# Designing a minibinder against phosphoglycolate phosphatase

The target is phosphoglycolate phosphatase from Calditrichota.

Target sequence: MTEKLKIELIIFDLDGTLAETRQDIADAANYMLAQLKLPTLPEATITSYVGNGIKKLIERCLPGSSESLREQGFNFFVEFYANHLADNTYLYPGVLNILKELRQLKMAVLSNKAQRFTEEIIHKLDIENYFKIVMGSNPHFPKKPAPDSINHIIETLDCSKQKTIIIGDTKNDIIAGKAANIHTCAVTYGFRSKEKLLKYNPDFMIDSIVELNDILVPSF

Starting binder sequence: SDELDELISELDEANDAELNELSEEIIEIYREVRQKRRDDDDFDDDDIEAQAEQIREIFKQLKNPEQKRIYLRQVLEDIKRMEEDDDD

Here is the predicted structure of the unmutated complex.
Amino acid sequence: MTEKLKIELIIFDLDGTLAETRQDIADAANYMLAQLKLPTLPEATITSYVGNGIKKLIERCLPGSSESLREQGFNFFVEFYANHLADNTYLYPGVLNILKELRQLKMAVLSNKAQRFTEEIIHKLDIENYFKIVMGSNPHFPKKPAPDSINHIIETLDCSKQKTIIIGDTKNDIIAGKAANIHTCAVTYGFRSKEKLLKYNPDFMIDSIVELNDILVPSF
Amino acid sequence: SDELDELISELDEANDAELNELSEEIIEIYREVRQKRRDDDDFDDDDIEAQAEQIREIFKQLKNPEQKRIYLRQVLEDIKRMEEDDDD
């Protein structure tokens, strides 16, 4: 019998953790490439570039490009994505159920995706009311794997690090959580393989989001 | 960087056949520098190869030697930028 972890705050990544967003991101990247009259890329290639913010994604999709071309690409990407970000985006199985089950806990979203897109996806998926804080990429804090945003969320919500867990699908979530001295949980169903995630020694690894019921208990 | 400066000089004088050969040499240098200067452990050899192939595809779409020179020069400038960043 395994003792459950007493938690008061859960911090979720968005892409690859709460929601499957790969098709819409890939469509925006390939729209950008087509507008620039460049060859398109397979979805799997574009997906492997995701996780470090939109500007890094564009840079990776445009090797050997000038700063001017990357800025033009950014404008095309954002133009398309702003109007299409939810066309094929959906909650992973069990996400809505786990949000309802754990709603007595404080919950937050922390994403390297731009703030406005993070907010818009959460709104369009009709889950915004579960979260005390929805934080995307912004000018005030460095992106994950820096711990700064995690520390800010914990302080703002008046929670303890020992009762906080971050849930994510890439190394950035695990590294950020360890740097913030909170519990870390990797999901295997997202954008990165189990083998890549194991290298970063998450405290927990789950194959489905509903398994959080097996590892967490609310702490009052 | 001496090698990169020599390649830039060769671009200016190369005919179309020589530009095609230089493109493969420059792509190989791009691959090698990218492997050496990774900014993310998850950006693996498959990702670098995808970038190298994308450069090759872009080059093959170019219709005349001047466009080829301009593009290959930009690839070389990107390589130089990567070699100069964060040498620590």
């Amino acid at each position: 019998m395994t003792e459950k972890l007493k938690i008061e705050l859960i911090i979720f990544d968005l892409d690859g953790t709460l929601a499957e967003t790969r098709q819409d991101i890939a469509d925006a990247a390939n729209y950008m490439l087509a507008q620039l009259k460049l060859p398109t890329l397979p979805e799997a290639t574009i997906t492997s570039y995701v996780g470090n913010g939109i500007k890094k994604l564009i840079e990776r999709c445009l090797p050997g490009s000038s700063e001017s071309l990357r800025e033009q690409g950014f404008n095309f990407f954002v133009e398309f994505y702003a109007n299409h970000l939810a066309d094929n985006t959906y909650l992973y199985p069990g996400v809505l159920n786990i949000l309802k089950e754990l709603r007595q806990l404080k919950m937050a979203v922390l994403s390297n995706k731009a703030q406005r897109f993070t907010e818009e996806i959460i709104h369009k998926l009709d889950i915004e009311n579960y979260f005390k804080i929805v934080m995307g990429s912004n000018p005030h804090f460095p992106k994950k794997p820096a711990p700064d945003s995690i520390n800010h969320i914990i302080e703002t919500l008046d929670c303890s690090k020992q009762k906080t867990i971050i849930i994510g699908d890439t190394k950035n979530d695990i590294i950020a959580g360890k740097a913030a001295n909170i519990h870390t949980c990797a999901v295997t169903y997202g954008f990165r393989s189990k083998e890549k995630l194991l290298k970063y020694n998450p405290d927990f690894m789950i194959d489905s989001i509903v398994e959080l019921n097996d590892i967490l208990v609310p702490s009052f | 960087s001496d090698e990169l400066d020599e390649l830039i000089s060769e671009l200016d004088e190369a005919n179309d056949a020589e530009l095609n050969e230089l493109s493969e040499e420059i792509i190989e240098i791009y691959r090698e520098v990218r492997q050496k200067r990774r900014d993310d452990d998850d950006f693996d050899d498959d990702d670098i190869e995808a970038q190298a192939e994308q450069i090759r595809e872009i080059f093959k779409q170019l219709k005349n030697p001047e466009q080829k020179r301009i593009y290959l020069r930009q690839v070389l400038e990107d390589i130089k930028r990567m070699e100069e960043d964060d040498d620590d």

All structures and binding changes here come from computer predictions, not laboratory measurements.

## Round 1: K60S

The binder's Lys60, in helix 3, has no consistent contact with the target. With serine there, the design ranks better and becomes the parent, the design on which subsequent replacements are made.

Ser60 makes no consistent contact either. Elsewhere, binder Asp78 gains a salt bridge to target Arg70, so any benefit is probably indirect.

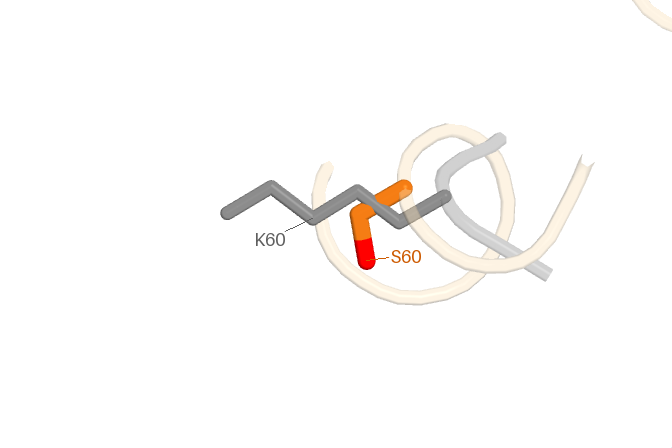
K60S with the old side chain gray and the new one orange; target residues, blue in these close-ups, are too distant to appear here. Only one of the repeated predictions is pictured each time, with dashes for its possible hydrogen bonds; the discussion ignores those that don't recur across predictions.

## Round 2: D42W+Q51V

The binder's loop residue Asp42 lies against target Lys171, forms a salt bridge with Arg192 and makes a backbone hydrogen bond to Lys196. Binder Gln51, in helix 3, hydrogen-bonds to target Arg60's backbone and touches Pro63.

Predicted affinity falls sharply, and the parent stays. The variant cannot be placed reliably on the target. Tryptophan removes a negative charge from basic surroundings and valine cannot donate a side-chain hydrogen bond, so either could be responsible.

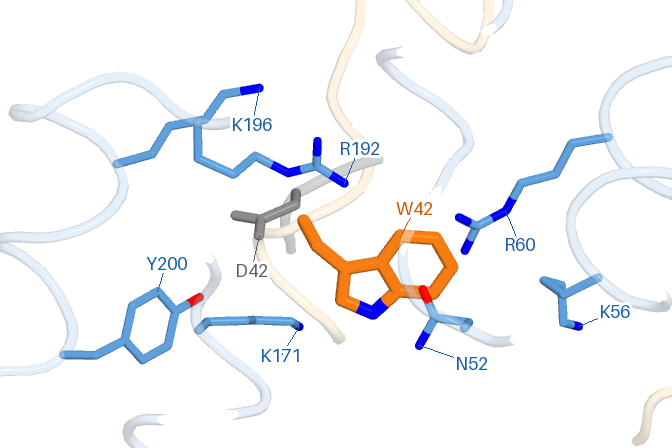
D42W, laid onto the parent's pose, with target Lys171, Arg192 and Lys196.

## Round 3: Q54M+Q74G

In the binder's helix 3, Gln54 touches target Leu41 and Pro63 and hydrogen-bonds to Cys61's backbone. In helix 4, Gln74 bonds to the backbone of target Gly64 and rests against Ser65.

Predicted affinity increases, and both replacements enter the parent. Met54 nestles among target Leu33, Leu38, Pro39, Leu41 and Pro63, while Gly74 only grazes Gly64. Binder Asp39 gains a salt bridge to target Lys199, and binder Asp40 loses those to Arg60 and Lys171. A flexible, nonpolar methionine plausibly suits this hydrophobic patch, although the paired replacements must share the credit.

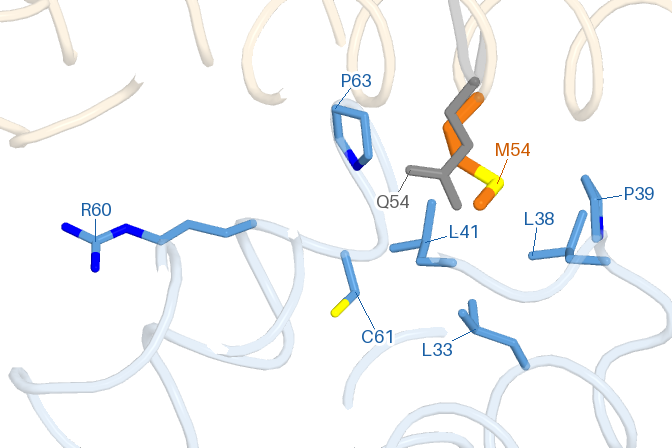
Q54M with target Leu33, Leu38, Pro39, Leu41 and Pro63.

## Round 4: R31K+D78E

Binder Arg31, in helix 2, has no lasting target contact. Binder Asp78, in helix 4, hydrogen-bonds to target Gly64's backbone and pairs with Arg70.

The design ranks about the same, so the parent is kept. Lys31 also stays clear of the target, and Glu78 retains the hydrogen bond but loses the salt bridge. Both replacements preserve charge, which may explain the tolerance.

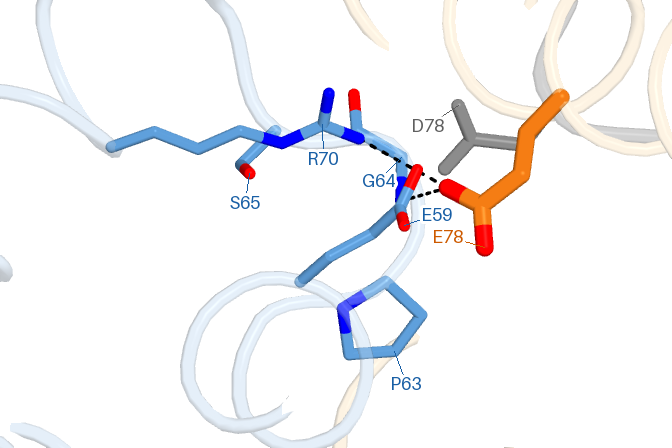
D78E with target Gly64, Ser65 and Arg70.

## Round 5: D41T+V75P

Binder Asp41, in helix 2, only brushes target Ser48, Arg60 and Lys171. Binder Val75, in helix 4, sits against target Gly64.

The predicted effect is strongly negative, and neither replacement is kept. No dependable pose emerges. Proline lacks the backbone NH that a helix needs and may distort helix 4, but removing an acid near basic target residues could also contribute.

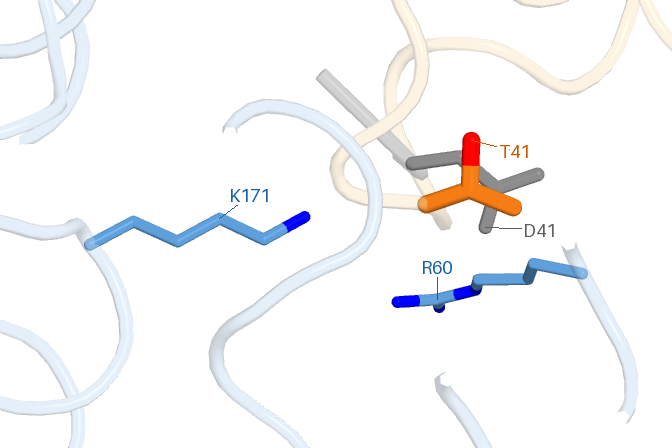
D41T, laid onto the parent's pose, with target Arg60 and Lys171.

## Round 6: D41S+D47E

Alongside the lightly engaged Asp41, this round changes binder Asp47 in helix 3. It hydrogen-bonds to target Ser48, lies against it, and makes a backbone hydrogen bond to Tyr49.

This pair is expected to reduce affinity greatly and is discarded. Ser41 skims target Lys171 and Tyr200, while Glu47 touches Ser48 without its predecessor's hydrogen bonds. Glutamate may be too long for that geometry, though its effect cannot be separated from that of D41S.

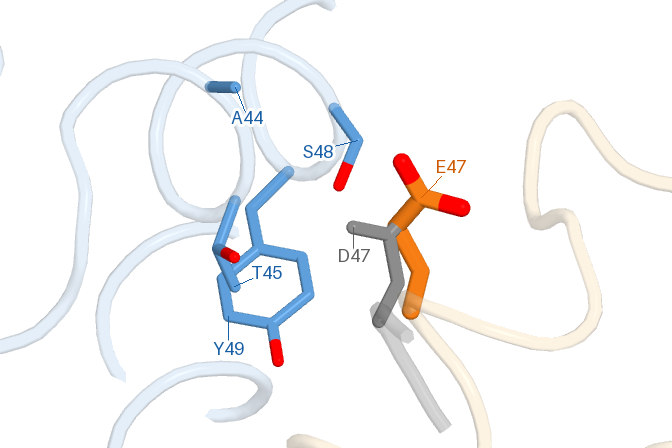
D47E with target Thr45, Ser48 and Tyr49.

## Round 7: F43L+Q51L

The binder's loop residue Phe43 rests against target Ser48, Tyr49 and Arg60. Binder Gln51 now touches Tyr49 as well as bonding to Arg60's backbone.

The variant ranks far worse, leaving the parent in place. Each leucine contacts only target Tyr49, and binder Asp42 and Asp47 lose their hydrogen bonds to the target. Losing the aromatic ring, the amide or both may loosen this region.

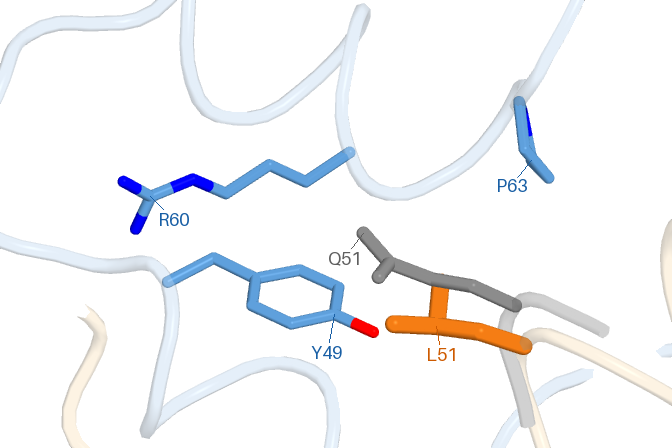
Q51L with target Tyr49, Arg60 and Pro63.

## Round 8: Q51M+E57A

Binder Gln51, with its contacts to target Tyr49 and Arg60, changes together with Glu57, a helix 3 residue lying against target Pro39.

Predicted affinity is essentially unchanged, and the parent remains. Met51 touches Tyr49 and Arg60 without the hydrogen bond, and Ala57 still reaches Pro39. Binder Asp42 also loses its salt bridge to target Arg192. Neither polar interaction appears indispensable here, perhaps because packing compensates.

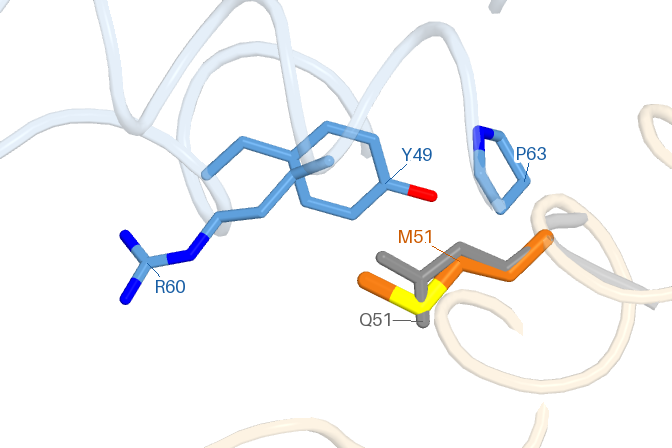
Q51M with target Tyr49, Arg60 and Pro63.

## Round 9: D78E

Binder Asp78, partner of target Gly64 and Arg70, is now lengthened on its own. The predicted effect is neutral, and the parent keeps aspartate.

Glu78 again holds the bond to Gly64's backbone and drops the salt bridge. Binder Arg81 also ceases to sit close to the like-charged target Arg70. The salt bridge may be worth little, or reduced repulsion may offset its loss.

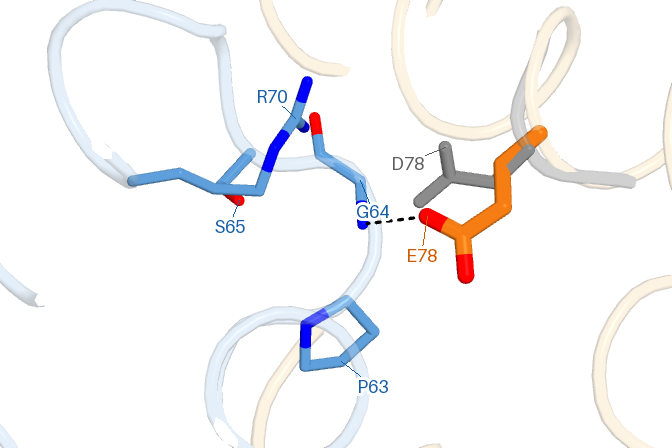
D78E with target Gly64, Ser65 and Arg70.

## Round 10: I58T

Binder Ile58, in helix 3, leans on target Leu38. With threonine there, predicted affinity decreases steeply, and the replacement is rejected.

The variant has no trustworthy pose. Threonine is branched like isoleucine but smaller and polar, which suggests that this position needs hydrophobic bulk, for the interface or for the binder's own fold.

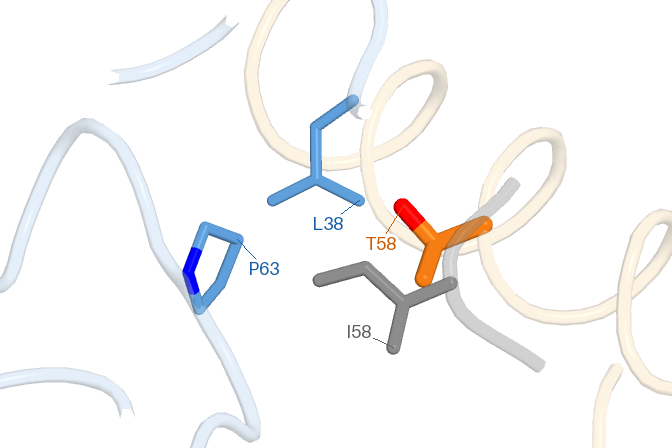
I58T with target Leu38 and Pro63.

## Round 11: E57A

Binder Glu57, which touches target Pro39, is trimmed to alanine by itself. The design ranks level with the parent, which is retained.

Ala57 preserves the contact. Proline offers no charged partner, so the glutamate's carboxylate probably adds little.

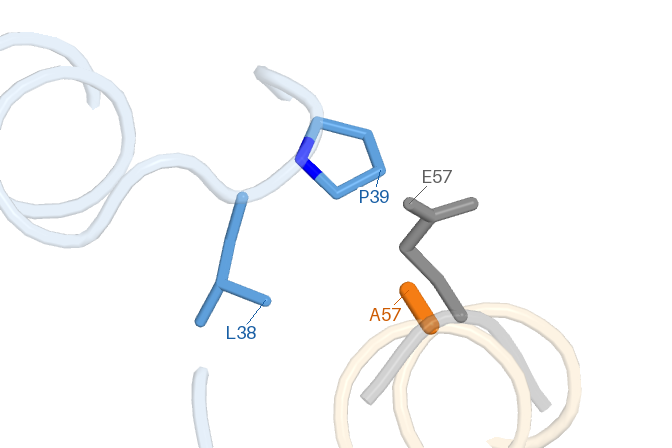
E57A with target Leu38 and Pro39.

## Round 12: Y30K+D44R

Binder Tyr30, in helix 2, lies against target Pro63, and the binder's loop residue Asp44 just reaches target Lys196.

Predicted affinity falls a long way, so the parent stands. Lys30 scarcely meets Pro63, while Arg44 contacts target Ala44 and Ser48. Binder Asp39 loses its salt bridge to Lys199, and the nearby backbone hydrogen bonds rearrange. Both the missing ring and the added positive charge near target lysines are plausible causes.

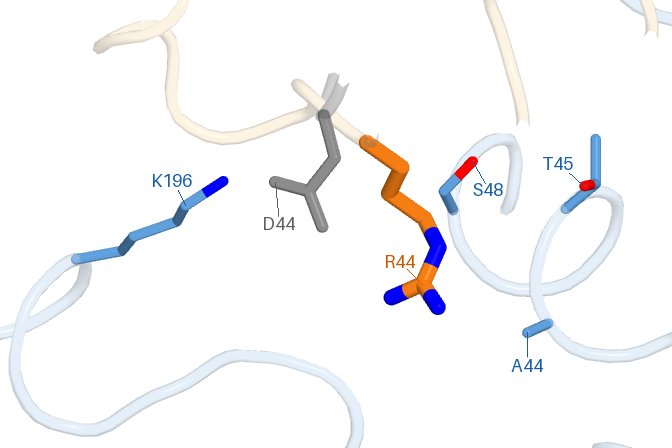
D44R with target Ala44, Ser48 and Lys196.

## Round 13: Y30Q

Here only binder Tyr30, the neighbor of target Pro63, changes. The predicted effect is large and negative, and tyrosine stays.

Gln30 makes no persistent target contact. Binder Phe43 also loses touch with target Ser48, and binder Met54 with Leu38. Aromatic rings stack well on proline, and this one may help hold the wider interface in register.

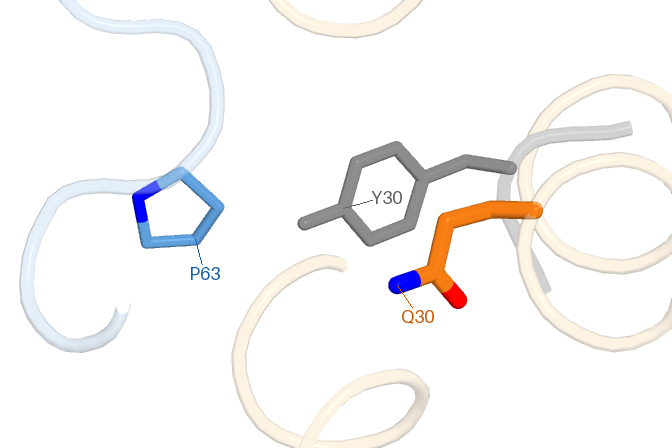
Y30Q with target Pro63.

## Round 14: D47N

Binder Asp47, hydrogen-bonded to target Ser48 and Tyr49, becomes an amide of similar size. The variant ranks worse and is not carried forward.

Asn47 keeps the bond to Ser48 but loses the close packing there and the backbone bond to Tyr49. Binder Asp42 also loses its bond to target Lys196. Together with round 6, this suggests that both aspartate's charge and its short reach matter.

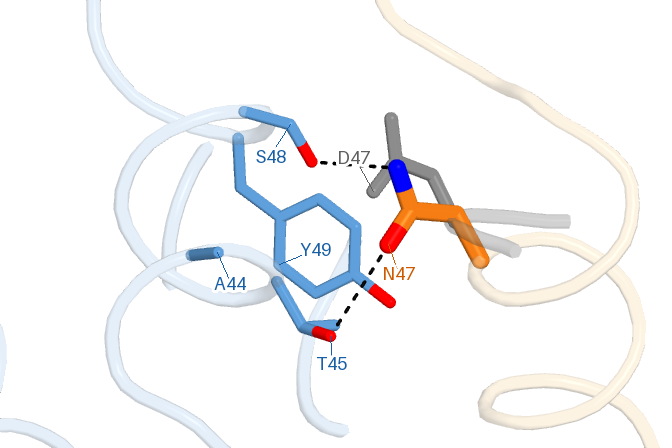
D47N with target Thr45, Ser48 and Tyr49.

## Round 15: Q51M+G74N

Binder Gln51 contacts target Tyr49 and Arg60, while binder Gly74 makes only glancing contact with target Gly64.

Predicted affinity decreases markedly, and the parent is unchanged. Met51 spreads across target Leu41, Thr45, Tyr49, Cys61 and Pro63, and Asn74 bonds to Gly64's backbone. However, binder Tyr30 leaves Pro63 and binder Asp39 leaves Lys199, so the new contacts may reflect a less favorable pose. Because Met51 is tolerated in round 8, Asn74 or the combination is the likelier cause.

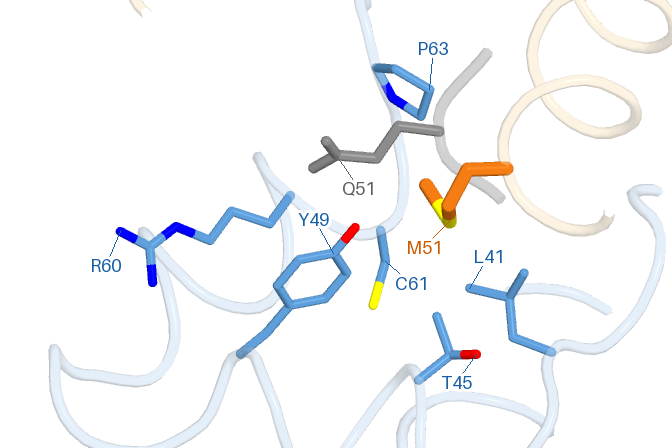
Q51M with target Leu41, Thr45, Tyr49, Cys61 and Pro63.

## Round 16: Y30L+Q61H

Binder Tyr30 covers target Pro63, and binder Gln61, in helix 3, hydrogen-bonds to the backbone of target Lys37.

The design ranks far below the parent and is set aside. Leu30 has no stable contact, and His61 only brushes Lys37. Leucine may be unable to stand in for the ring, consistent with round 13, but histidine's share of the loss is unknown.

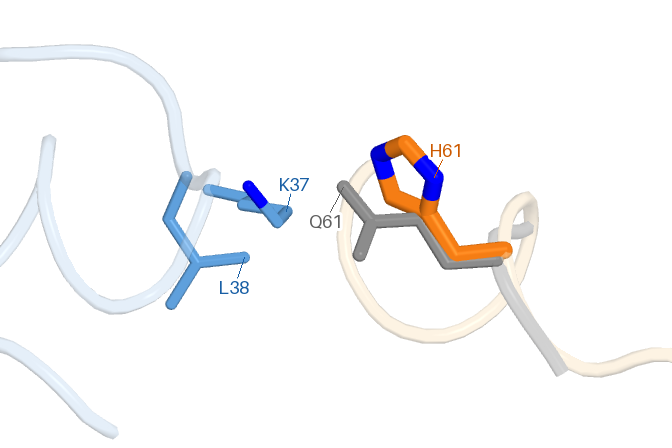
Q61H with target Lys37 and Leu38.

## Round 17: D42A+Q61E

Binder Asp42 sits among target Lys171, Arg192 and Lys196, while binder Gln61 bonds to Lys37's backbone.

These replacements are expected to reduce affinity severely, and both are dropped. The binder's placement becomes uncertain. Alanine removes a complementary charge, and glutamate cannot donate a hydrogen bond as glutamine can; either might account for the result.

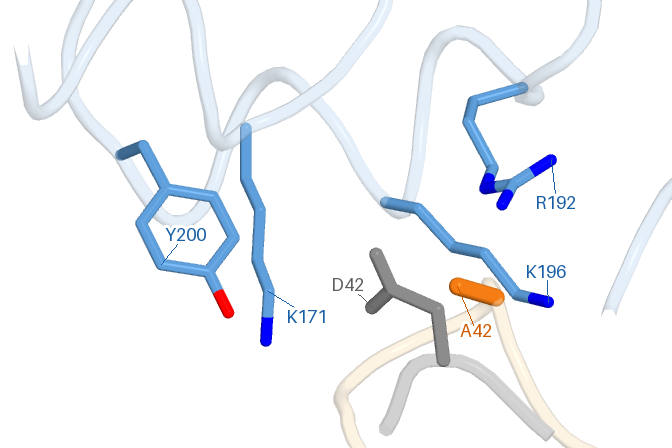
D42A, laid onto the parent's pose, with target Lys171, Arg192 and Lys196.

## Round 18: F43L

Binder Phe43, set against target Ser48, Tyr49 and Arg60, is replaced alone. Predicted affinity falls substantially, and the parent keeps phenylalanine.

Leu43 reaches only Tyr49, while binder Asp42 and Asp47 lose their backbone hydrogen bonds to the target. The broad ring probably steadies the loop, and its loss could be enough to explain round 7.

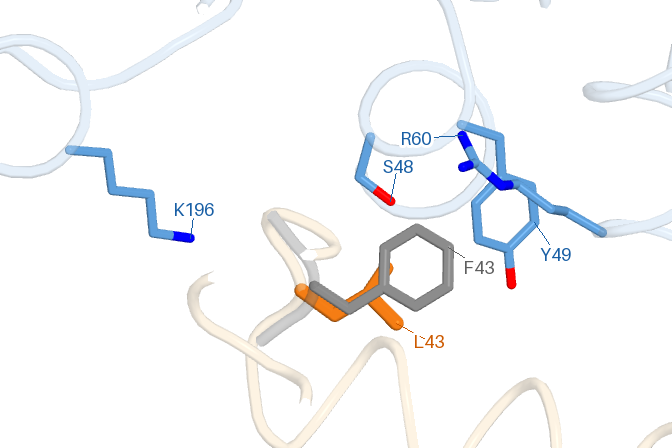
F43L with target Ser48, Tyr49, Arg60 and Lys196.

## The best design

The best design comes from round 3 and carries K60S+Q54M+Q74G. It ranks far better than the start, and its interface is predicted with confidence.

Final binder sequence: SDELDELISELDEANDAELNELSEEIIEIYREVRQKRRDDDDFDDDDIEAQAEMIREIFSQLKNPEQKRIYLRGVLEDIKRMEEDDDD

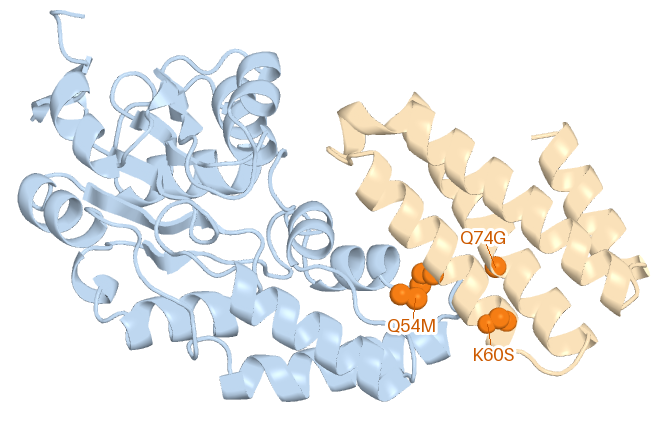
The final complex, with the target pale blue, the binder pale orange and the side chains that differ from the start as orange spheres.

## What this target wants from a binder

The predictions favor nonpolar cover for the target's loops around Leu38 and Pro63. Binder Ile58 against Leu38 and aromatic Tyr30 against Pro63 are supported by single replacements. Met54 fills the hydrophobic patch between these loops, though its benefit is seen only alongside Gly74.

At target Ser48 and Tyr49, the predictions favor an aromatic ring at binder position 43 and a short acid at 47. They also lean toward acidic residues at binder positions 39 to 42, facing target Lys171, Arg192, Lys196 and Lys199, and toward keeping Gln61 and Val75, although that evidence comes from paired replacements. Binder positions 57 and 78 are more forgiving, accepting alanine and glutamate respectively, and position 51 can accept methionine in some contexts.

The predictions argue against removing the rings at binder positions 30 and 43, placing a small polar residue at 58, or neutralizing Asp47. Proline within helix 4 and positive charge in the acidic loop also look risky, as does gaining new contacts at the expense of established ones.